# Mutations in a minibinder against a Campylobacter aldolase/citrate lyase family protein

The target is an aldolase/citrate lyase family protein from an uncultured Campylobacter species, and its sequence may represent a single domain. The site spans an N-terminal helix, the strand that follows it and a second strand nearer the C-terminus.

Target sequence: MNINEFEMIDVLKRLKNEYGVFELKAEFEAEGSRMEEMMRLRDIANRADLPIILKIGGAEAVTDIYNGIILGVEGLIAPMVETPYAVYKYLGVIENLINPDNRDYIDFAINIETKTAVENIDEILKLEKISLLRSITFGRSDFAQSCGLAKKNVDNEKIL

Starting 64-residue minibinder: MSEEKAKEILEALKAILAALEAGEEKVKPKVGEGPFSLSRRTLLPDTDGPKIYQDSPIEMTVDL

The predicted pose of the binder on its target:
Amino acid sequence: MNINEFEMIDVLKRLKNEYGVFELKAEFEAEGSRMEEMMRLRDIANRADLPIILKIGGAEAVTDIYNGIILGVEGLIAPMVETPYAVYKYLGVIENLINPDNRDYIDFAINIETKTAVENIDEILKLEKISLLRSITFGRSDFAQSCGLAKKNVDNEKIL
Amino acid sequence: MSEEKAKEILEALKAILAALEAGEEKVKPKVGEGPFSLSRRTLLPDTDGPKIYQDSPIEMTVDL
């Protein structure tokens, strides 16, 4: 590692411990990232005790999923899943590509970031195999503004 | 990674840290369209299915 990479680790530790940063969200298609750079990022994240969640190129991006397994990422996130059908397809890929014995070591996730996704959330949560997903994340800042979710103020719920 | 790329990322991370130290509640530094971002989210209580998180107002993109 070079001096700038060592300093990254220190800055990331401060962001984690002092400001609530809990993971790196990475993707291959943005800005031409390569496996070599992603492997270095993996080492830096490990030294900062931060997991990586990999955003795949689509619900059925087999190559990205395979590379995520090689990198040993803690999570996979499917973009652009706004309908029950899109989520159903992602769940199908998890079942077909990931051995059942290995599924517990990878957090499969989606983000709810659009009004369409919110309107469908109840149906998405009722999918038979929805338990294959470990997490769903709401994009509060942009999401609340576009959808007027102020009356559903989840920040006021007790979180222990 | 190259020393030049590492320096670019480090400068972006330092800018994010400085903004947070200044007490900015919404930090969206424009750091280019990098291959990763930093997540800050809160776990919401009591789901029978997947864990449900709410993202912080801080979404950070760092250029590689």

The binder's helix lays I9, L10, L13, L17 and L20 against the target's helix and the adjoining Y19. Its first strand pairs with target F22, E23 and K25, and its second with target R134, I136 and F138.

All structures are modeled, so every effect on binding is a prediction, not a measurement. Each round mutates the parent, the best design so far.

## Round 1: I16L

The I16L variant is predicted to engage the target about as strongly as the parent. Leucine at this helix position rests against target L15, which isoleucine only grazes, but the added hydrophobic contact brings no evident benefit. The parent is kept.

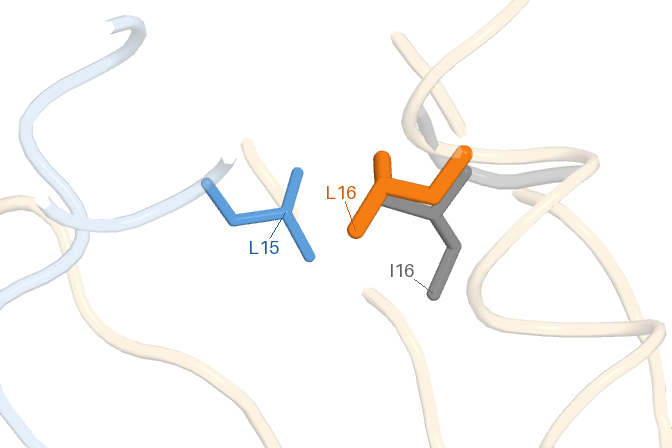
I16L beside target L15, with the old side chain gray, the new one orange and the target residue blue. Dashes in these pictures mark polar contacts in a single prediction; a bond that most other predictions lack is treated as absent in the text.

## Round 2: A6I/I9V/E59Q

Swapped into the parent, A6I/I9V/E59Q leaves predicted binding essentially unaltered. In the helix, the larger I6 settles against target N4, E5, M8 and R40, while V9 keeps the contact with target M8. Loop position 59 stays off the interface. Binder M1 loses its hydrogen bond to target E5 and finds other contacts, suggesting a rearrangement with no net gain. The mutations are dropped.

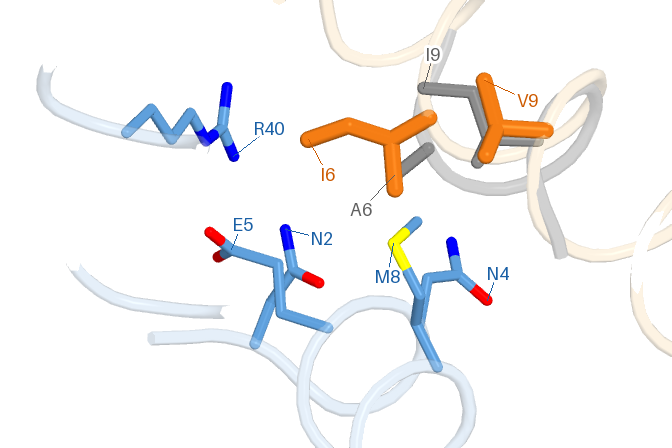
A6I and I9V with target N2, N4, E5, M8 and R40.

## Round 3: K14R/P45E/D46E

With K14R/P45E/D46E, the binder is predicted to bind more tightly. Helix residue R14 preserves the salt bridge to target E7. In the first strand, E45 lies against target L149, where proline only skimmed target K158, and position 46 still has no lasting contact.

The second strand also gains: I52 reaches target L125, and Q54 hydrogen-bonds to the backbone of target F138 and S141. This may outweigh the loss of binder R41's polar contacts, although no single mutation can be credited. The variant becomes the parent.

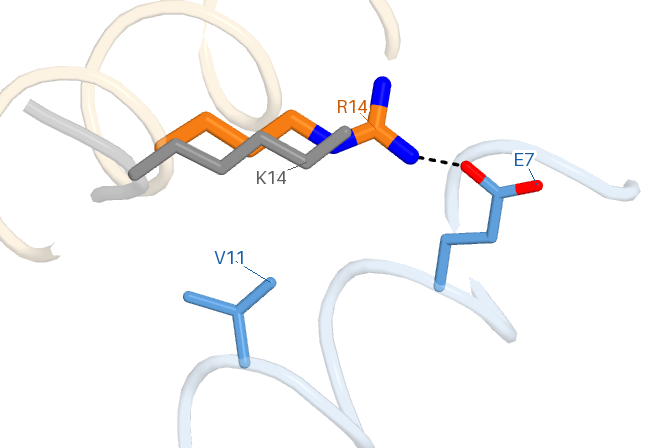
K14R with target E7 and V11.

## Round 4: E3G/L38F/R40G

E3G/L38F/R40G is a large regression from the parent in predicted binding. In the helix, G3 largely lets go of target N2. In the first strand, F38 adds target L12, L15 and L24 to leucine's contact with V21, while G40 gives up arginine's packing against target G20 and V21 and its hydrogen bond to the Y19 backbone.

Between them, binder S39 loses its backbone pairing with target F22 and E23. A bulky ring and a flexible glycine may together unsettle the strand. The parent stands.

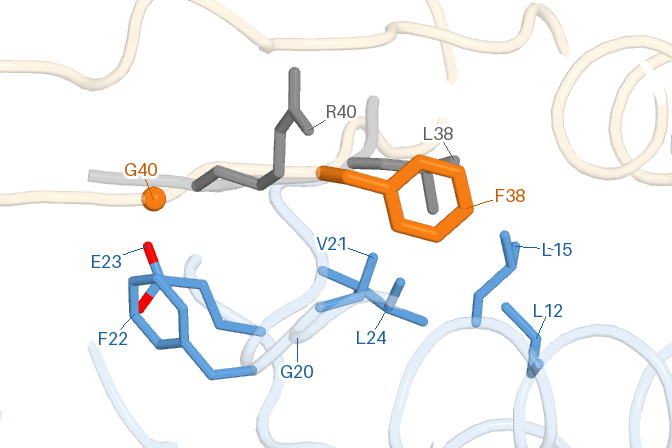
L38F and R40G with target L12, L15 and G20 through L24.

## Round 5: L20M/E33T/R41N

For L20M/E33T/R41N, the predicted binding verdict is unfavorable. Helix residue M20 touches target Y19 as leucine did, and loop residue T33 loses a marginal contact with target E29. In the first strand, the shorter N41 scarcely reaches target F22, against which arginine lay. That loss is a plausible cause, but several contacts gained in round 3 also disappear. The variant is set aside.

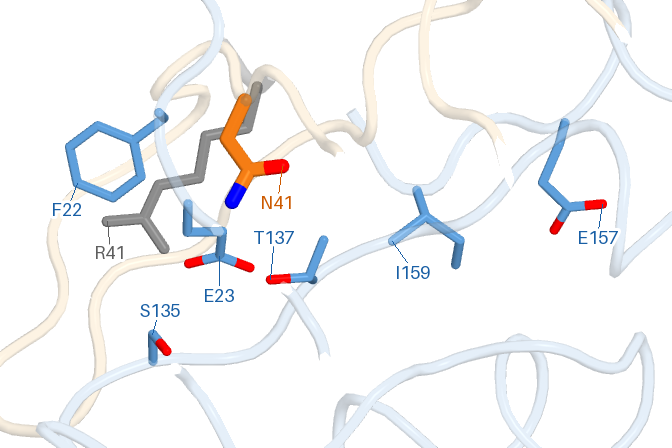
R41N with nearby target residues, including F22, E23 and T137.

## Round 6: K5E

When K5E is introduced, the modeled complex is about as tight as before. This helix position trades a salt bridge with target E37 for a like-charge pairing. The absence of a clear penalty suggests that the bridge contributes little. The parent keeps K5.

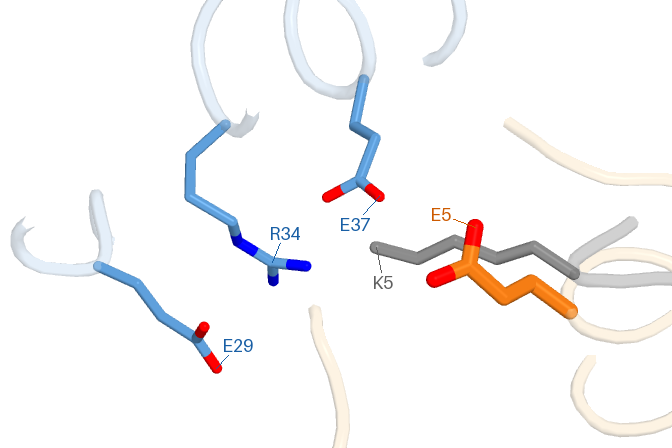
K5E with target E29, R34 and E37.

## Round 7: A15R

The A15R variant is predicted to engage the target less strongly than the parent. Neither residue at this helix position holds a contact with the target, so the interface does not explain the result. Alanine is retained.

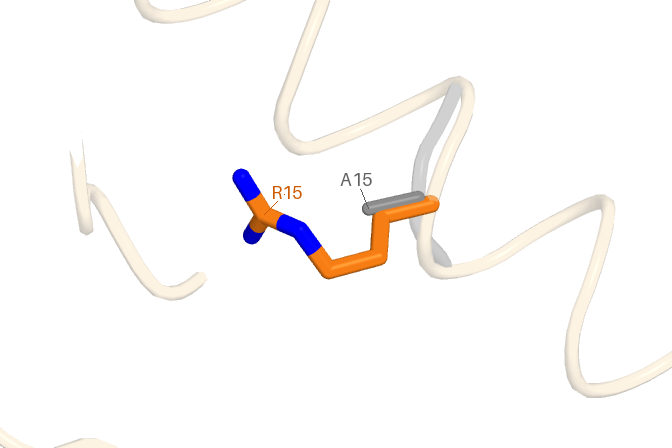
A15R, with no target residue near enough to show.

## Round 8: M1L

Placed in the parent, M1L impairs predicted binding. At the binder's N-terminus, leucine keeps methionine's contacts with target E5 and R40 and adds E37. Farther away, binder I52 loses target L125, but the local contacts offer no clear cause. Methionine stays.

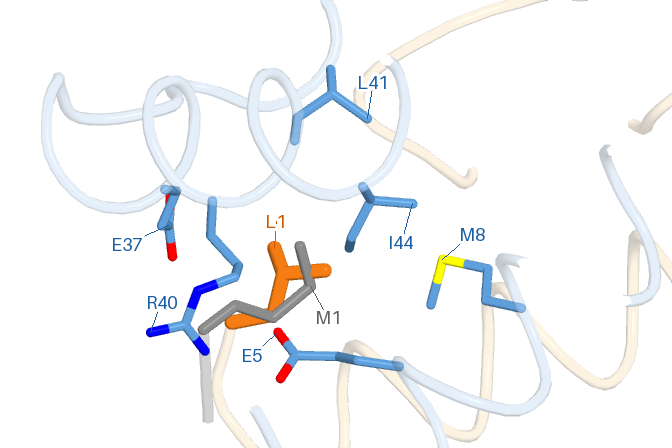
M1L with surrounding target residues, including E5, E37 and R40.

## Round 9: E3F/E21D/K51E

With E3F/E21D/K51E, the binder is expected to bind much as before. In the helix, F3 extends its contact from target N2 to N4. D21 keeps the salt bridge to target R14 and adds hydrogen bonds to Y19, but approaches the like-charged target E18.

Second-strand position 51 pairs with target R134 and I136 through its backbone, which probably explains why that pairing survives charge reversal. The parent is unchanged.

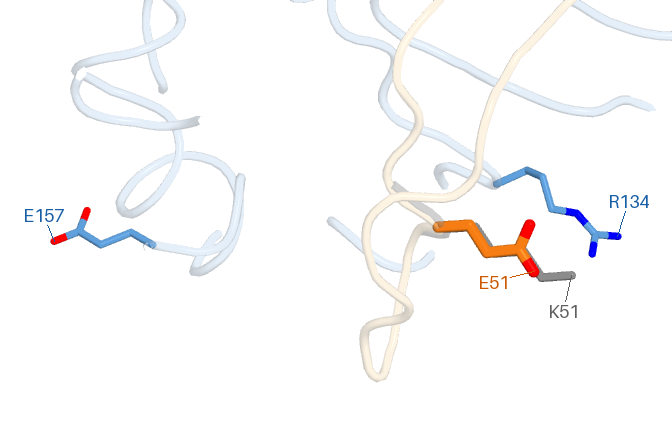
K51E with target R134 and E157.

## Round 10: K26P

K26P is an improvement on the parent in predicted binding. Neither lysine nor proline at this loop position makes a persistent target contact, and the interface gains nothing that explains the result. Proline restricts backbone motion and may help hold the binder in a suitable shape. The mutation is carried forward.

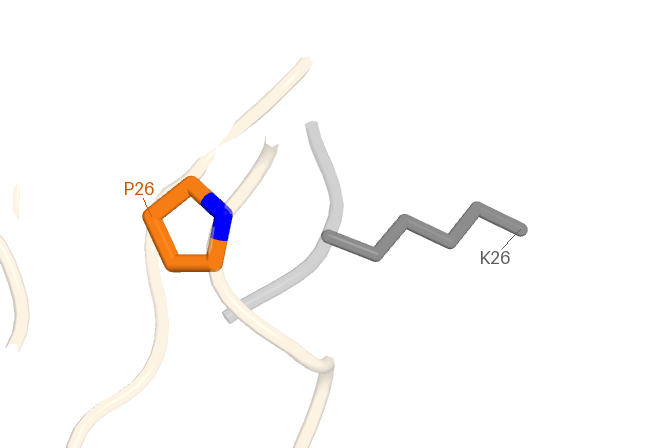
K26P, with no target residue near enough to show.

## Round 11: R14E/P26E/E45P

For R14E/P26E/E45P, the predicted verdict is strongly unfavorable. Helix residue E14 replaces the salt bridge to target E7 with a like-charge pairing, and E26, still off the interface, removes the newly adopted proline. First-strand position 45, which has no stable contact in this parent, reverts to proline and touches target N153.

Hydrogen bonds from binder S39 to target E23 and from binder Q54 to target F138 are also lost. This round alone cannot apportion the damage, and the parent is kept.

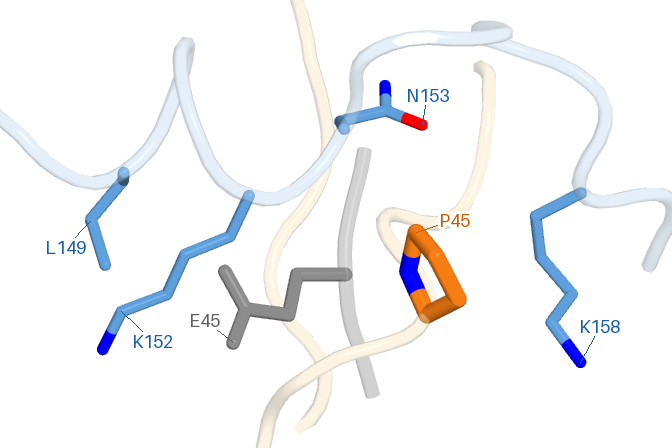
E45P with target L149, K152, N153 and K158.

## Round 12: P50I

When P50I is introduced, the complex is predicted to be weaker. This loop proline, just before the second strand, nestles against target I130, L133, S135 and I136. Isoleucine keeps all but L133, suggesting that proline's shape or rigidity matters beyond its hydrophobicity. P50 remains.

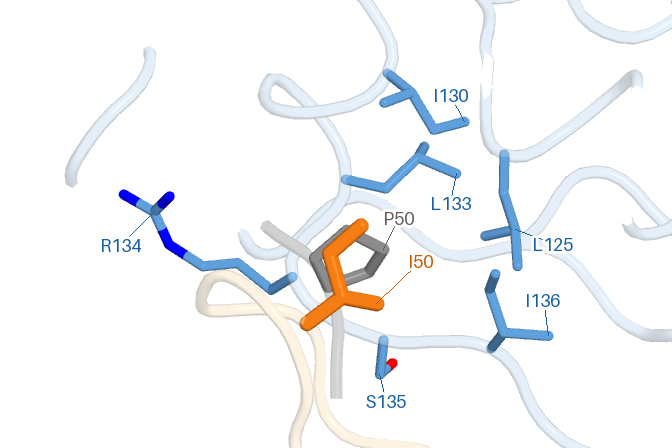
P50I with target L125, I130 and L133 through I136.

## Round 13: R41Q

The R41Q variant is computed to engage the target about as strongly as the parent. Glutamine maintains this first-strand contact with target F22, which asparagine largely lost in round 5. Reach may therefore matter more here than positive charge. The parent retains arginine.

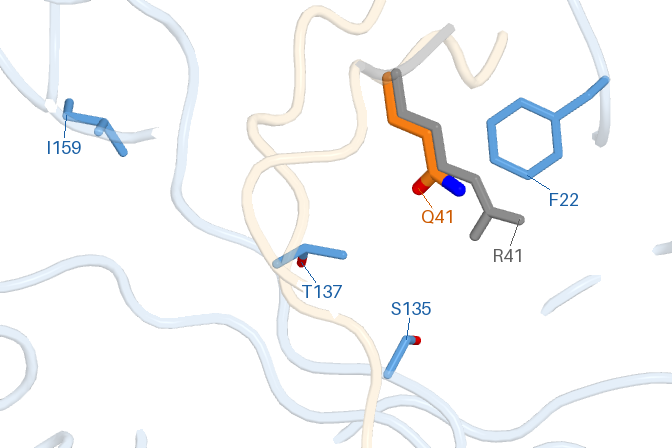
R41Q with target F22, S135, T137 and I159.

## Round 14: L43Y/Y53R/D55N

Swapped into the parent, L43Y/Y53R/D55N impairs predicted binding. First-strand position 43 goes from no lasting contact to brushing target K158. In the second strand, R53 keeps tyrosine's backbone pairing and adds a salt bridge to target E23, but N55 loses its backbone hydrogen bond to target F138 and most of its contact with T137.

Binder Q54 also loses its bond to target F138, so fraying at the strand's end may outweigh the new salt bridge. The mutations are discarded.

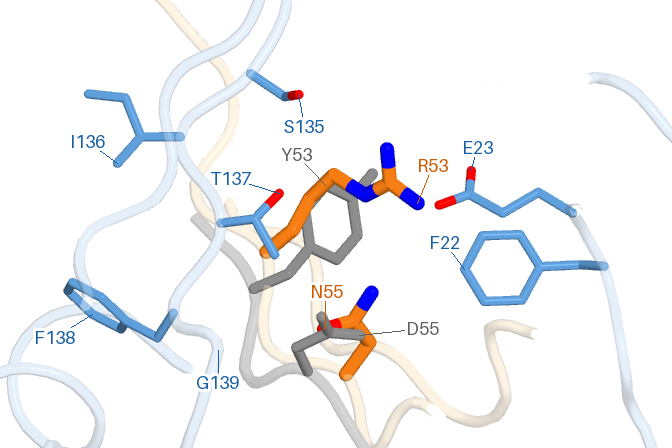
Y53R and D55N with target F22, E23 and S135 through G139.

## Round 15: I9V/P35I/T42I

With I9V/P35I/T42I, the binder is predicted to bind more loosely. Helix residue V9 still meets target M8, and first-strand position 42 remains off the interface. Loop residue I35, like proline, makes only glancing contacts around target A26 and E27. The contacts give no clear explanation, though removing proline may loosen the loop. The parent stands.

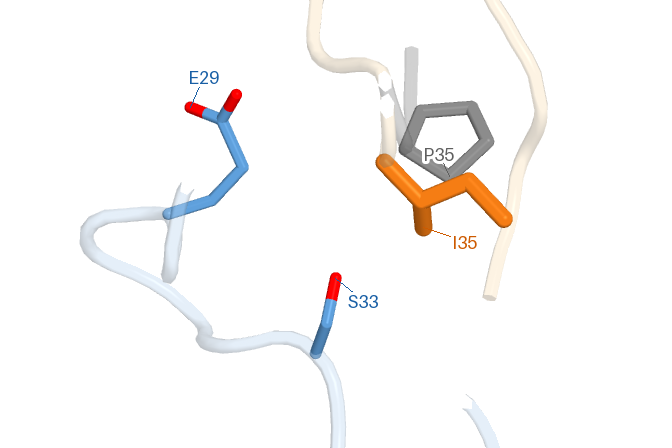
P35I with target E29 and S33.

## Round 16: L10V/P50R/I52S

L10V/P50R/I52S is a regression in predicted binding. Helix residue V10 retains target N4, E7 and M8, but R50 leaves the patch around target I130, and S52 loses isoleucine's contact with target F138.

The binder shifts on the target, and its K51 no longer pairs with target R134 and I136. Polar side chains at positions 50 and 52 probably suit this hydrophobic surface poorly. The variant is not retained.

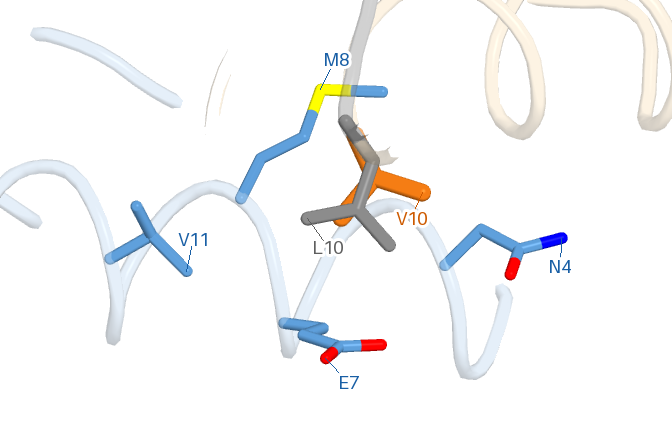
L10V with target N4, E7, M8 and V11.

## Round 17: R14E

For R14E, the predicted binding verdict is neutral. The helix again exchanges its salt bridge to target E7 for a like-charge pairing, here with no other contact changes. The large decline in round 11 therefore probably stems from P26E, E45P or the mutations in combination. Arginine stays.

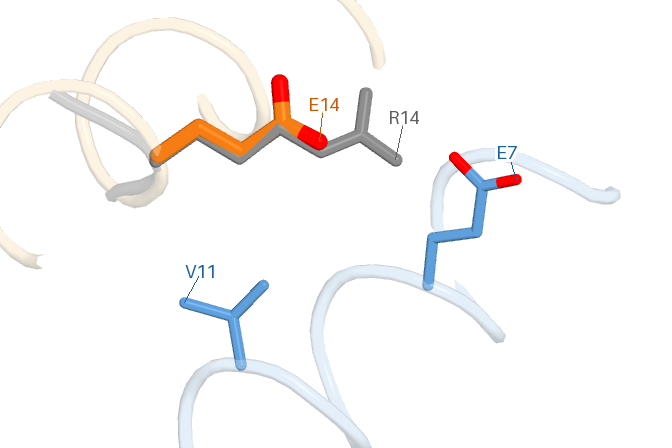
R14E with target E7 and V11.

## Round 18: K5E

When K5E is introduced into the current parent, the complex is predicted to be tighter. Lysine at this helix position now has no stable target contact, so there is no salt bridge to give up, although glutamate again lies near target E37. Binder Y53 regains target T137 as binder D55 loses it.

These contacts do not readily explain the gain. The same mutation is neutral in round 6, whose parent differs only in lacking K26P, so its effect appears to depend on context. K5E is adopted.

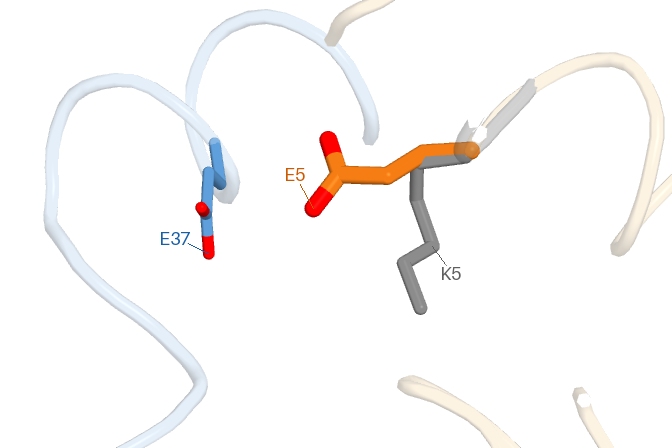
K5E with target E37.

## The K5E/K14R/K26P/P45E/D46E design

The best design combines the mutations of rounds 3, 10 and 18. It is predicted to bind far better than the starting design, and its interface is modeled with confidence.

Final sequence: MSEEEAKEILEALRAILAALEAGEEPVKPKVGEGPFSLSRRTLLEETDGPKIYQDSPIEMTVDL

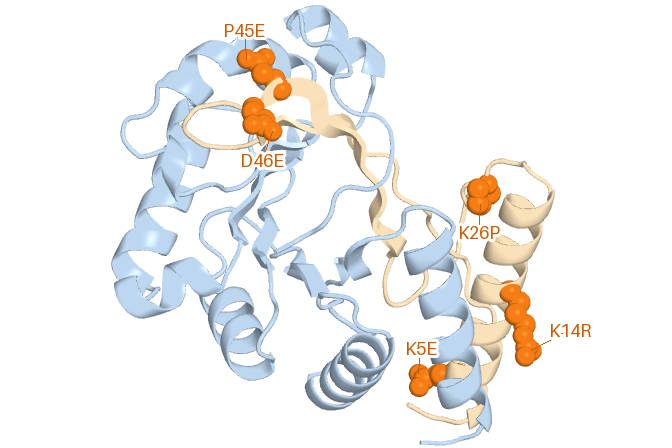
The final complex, with the target pale blue, the binder pale orange and side chains that differ from the start as orange spheres.

## What the predictions favor

The predictions favor a hydrophobic helix face, with binder I9, L10, L13, L17 and L20 covering target M8, V11, L12, L15 and Y19. The aromatic binder F36 adds packing against target L24, A26 and L41. Flanking salt bridges seem less demanding, since binder position 14 tolerates charge reversal.

Both binder strands appear to need intact backbone pairing, through S37 and S39 in the first and K51, Y53 and D55 in the second. The favored designs have leucine at 38, arginine at 40 and a side chain at 41 long enough to reach target F22. They meet the hydrophobic surface around target I130 and F138 with proline at 50 and isoleucine at 52. The models also prefer binder M1, A15, P26 and, alongside P26, E5, for reasons the contacts leave unclear. Binder R14, E45 and E46 are supported only as a group.

The predictions argue against replacing P50, combining a bulky residue at 38 with glycine at 40, or making positions 50 and 52 polar. Variants that gain side-chain contacts while losing backbone pairing along either strand are consistently predicted to bind more weakly.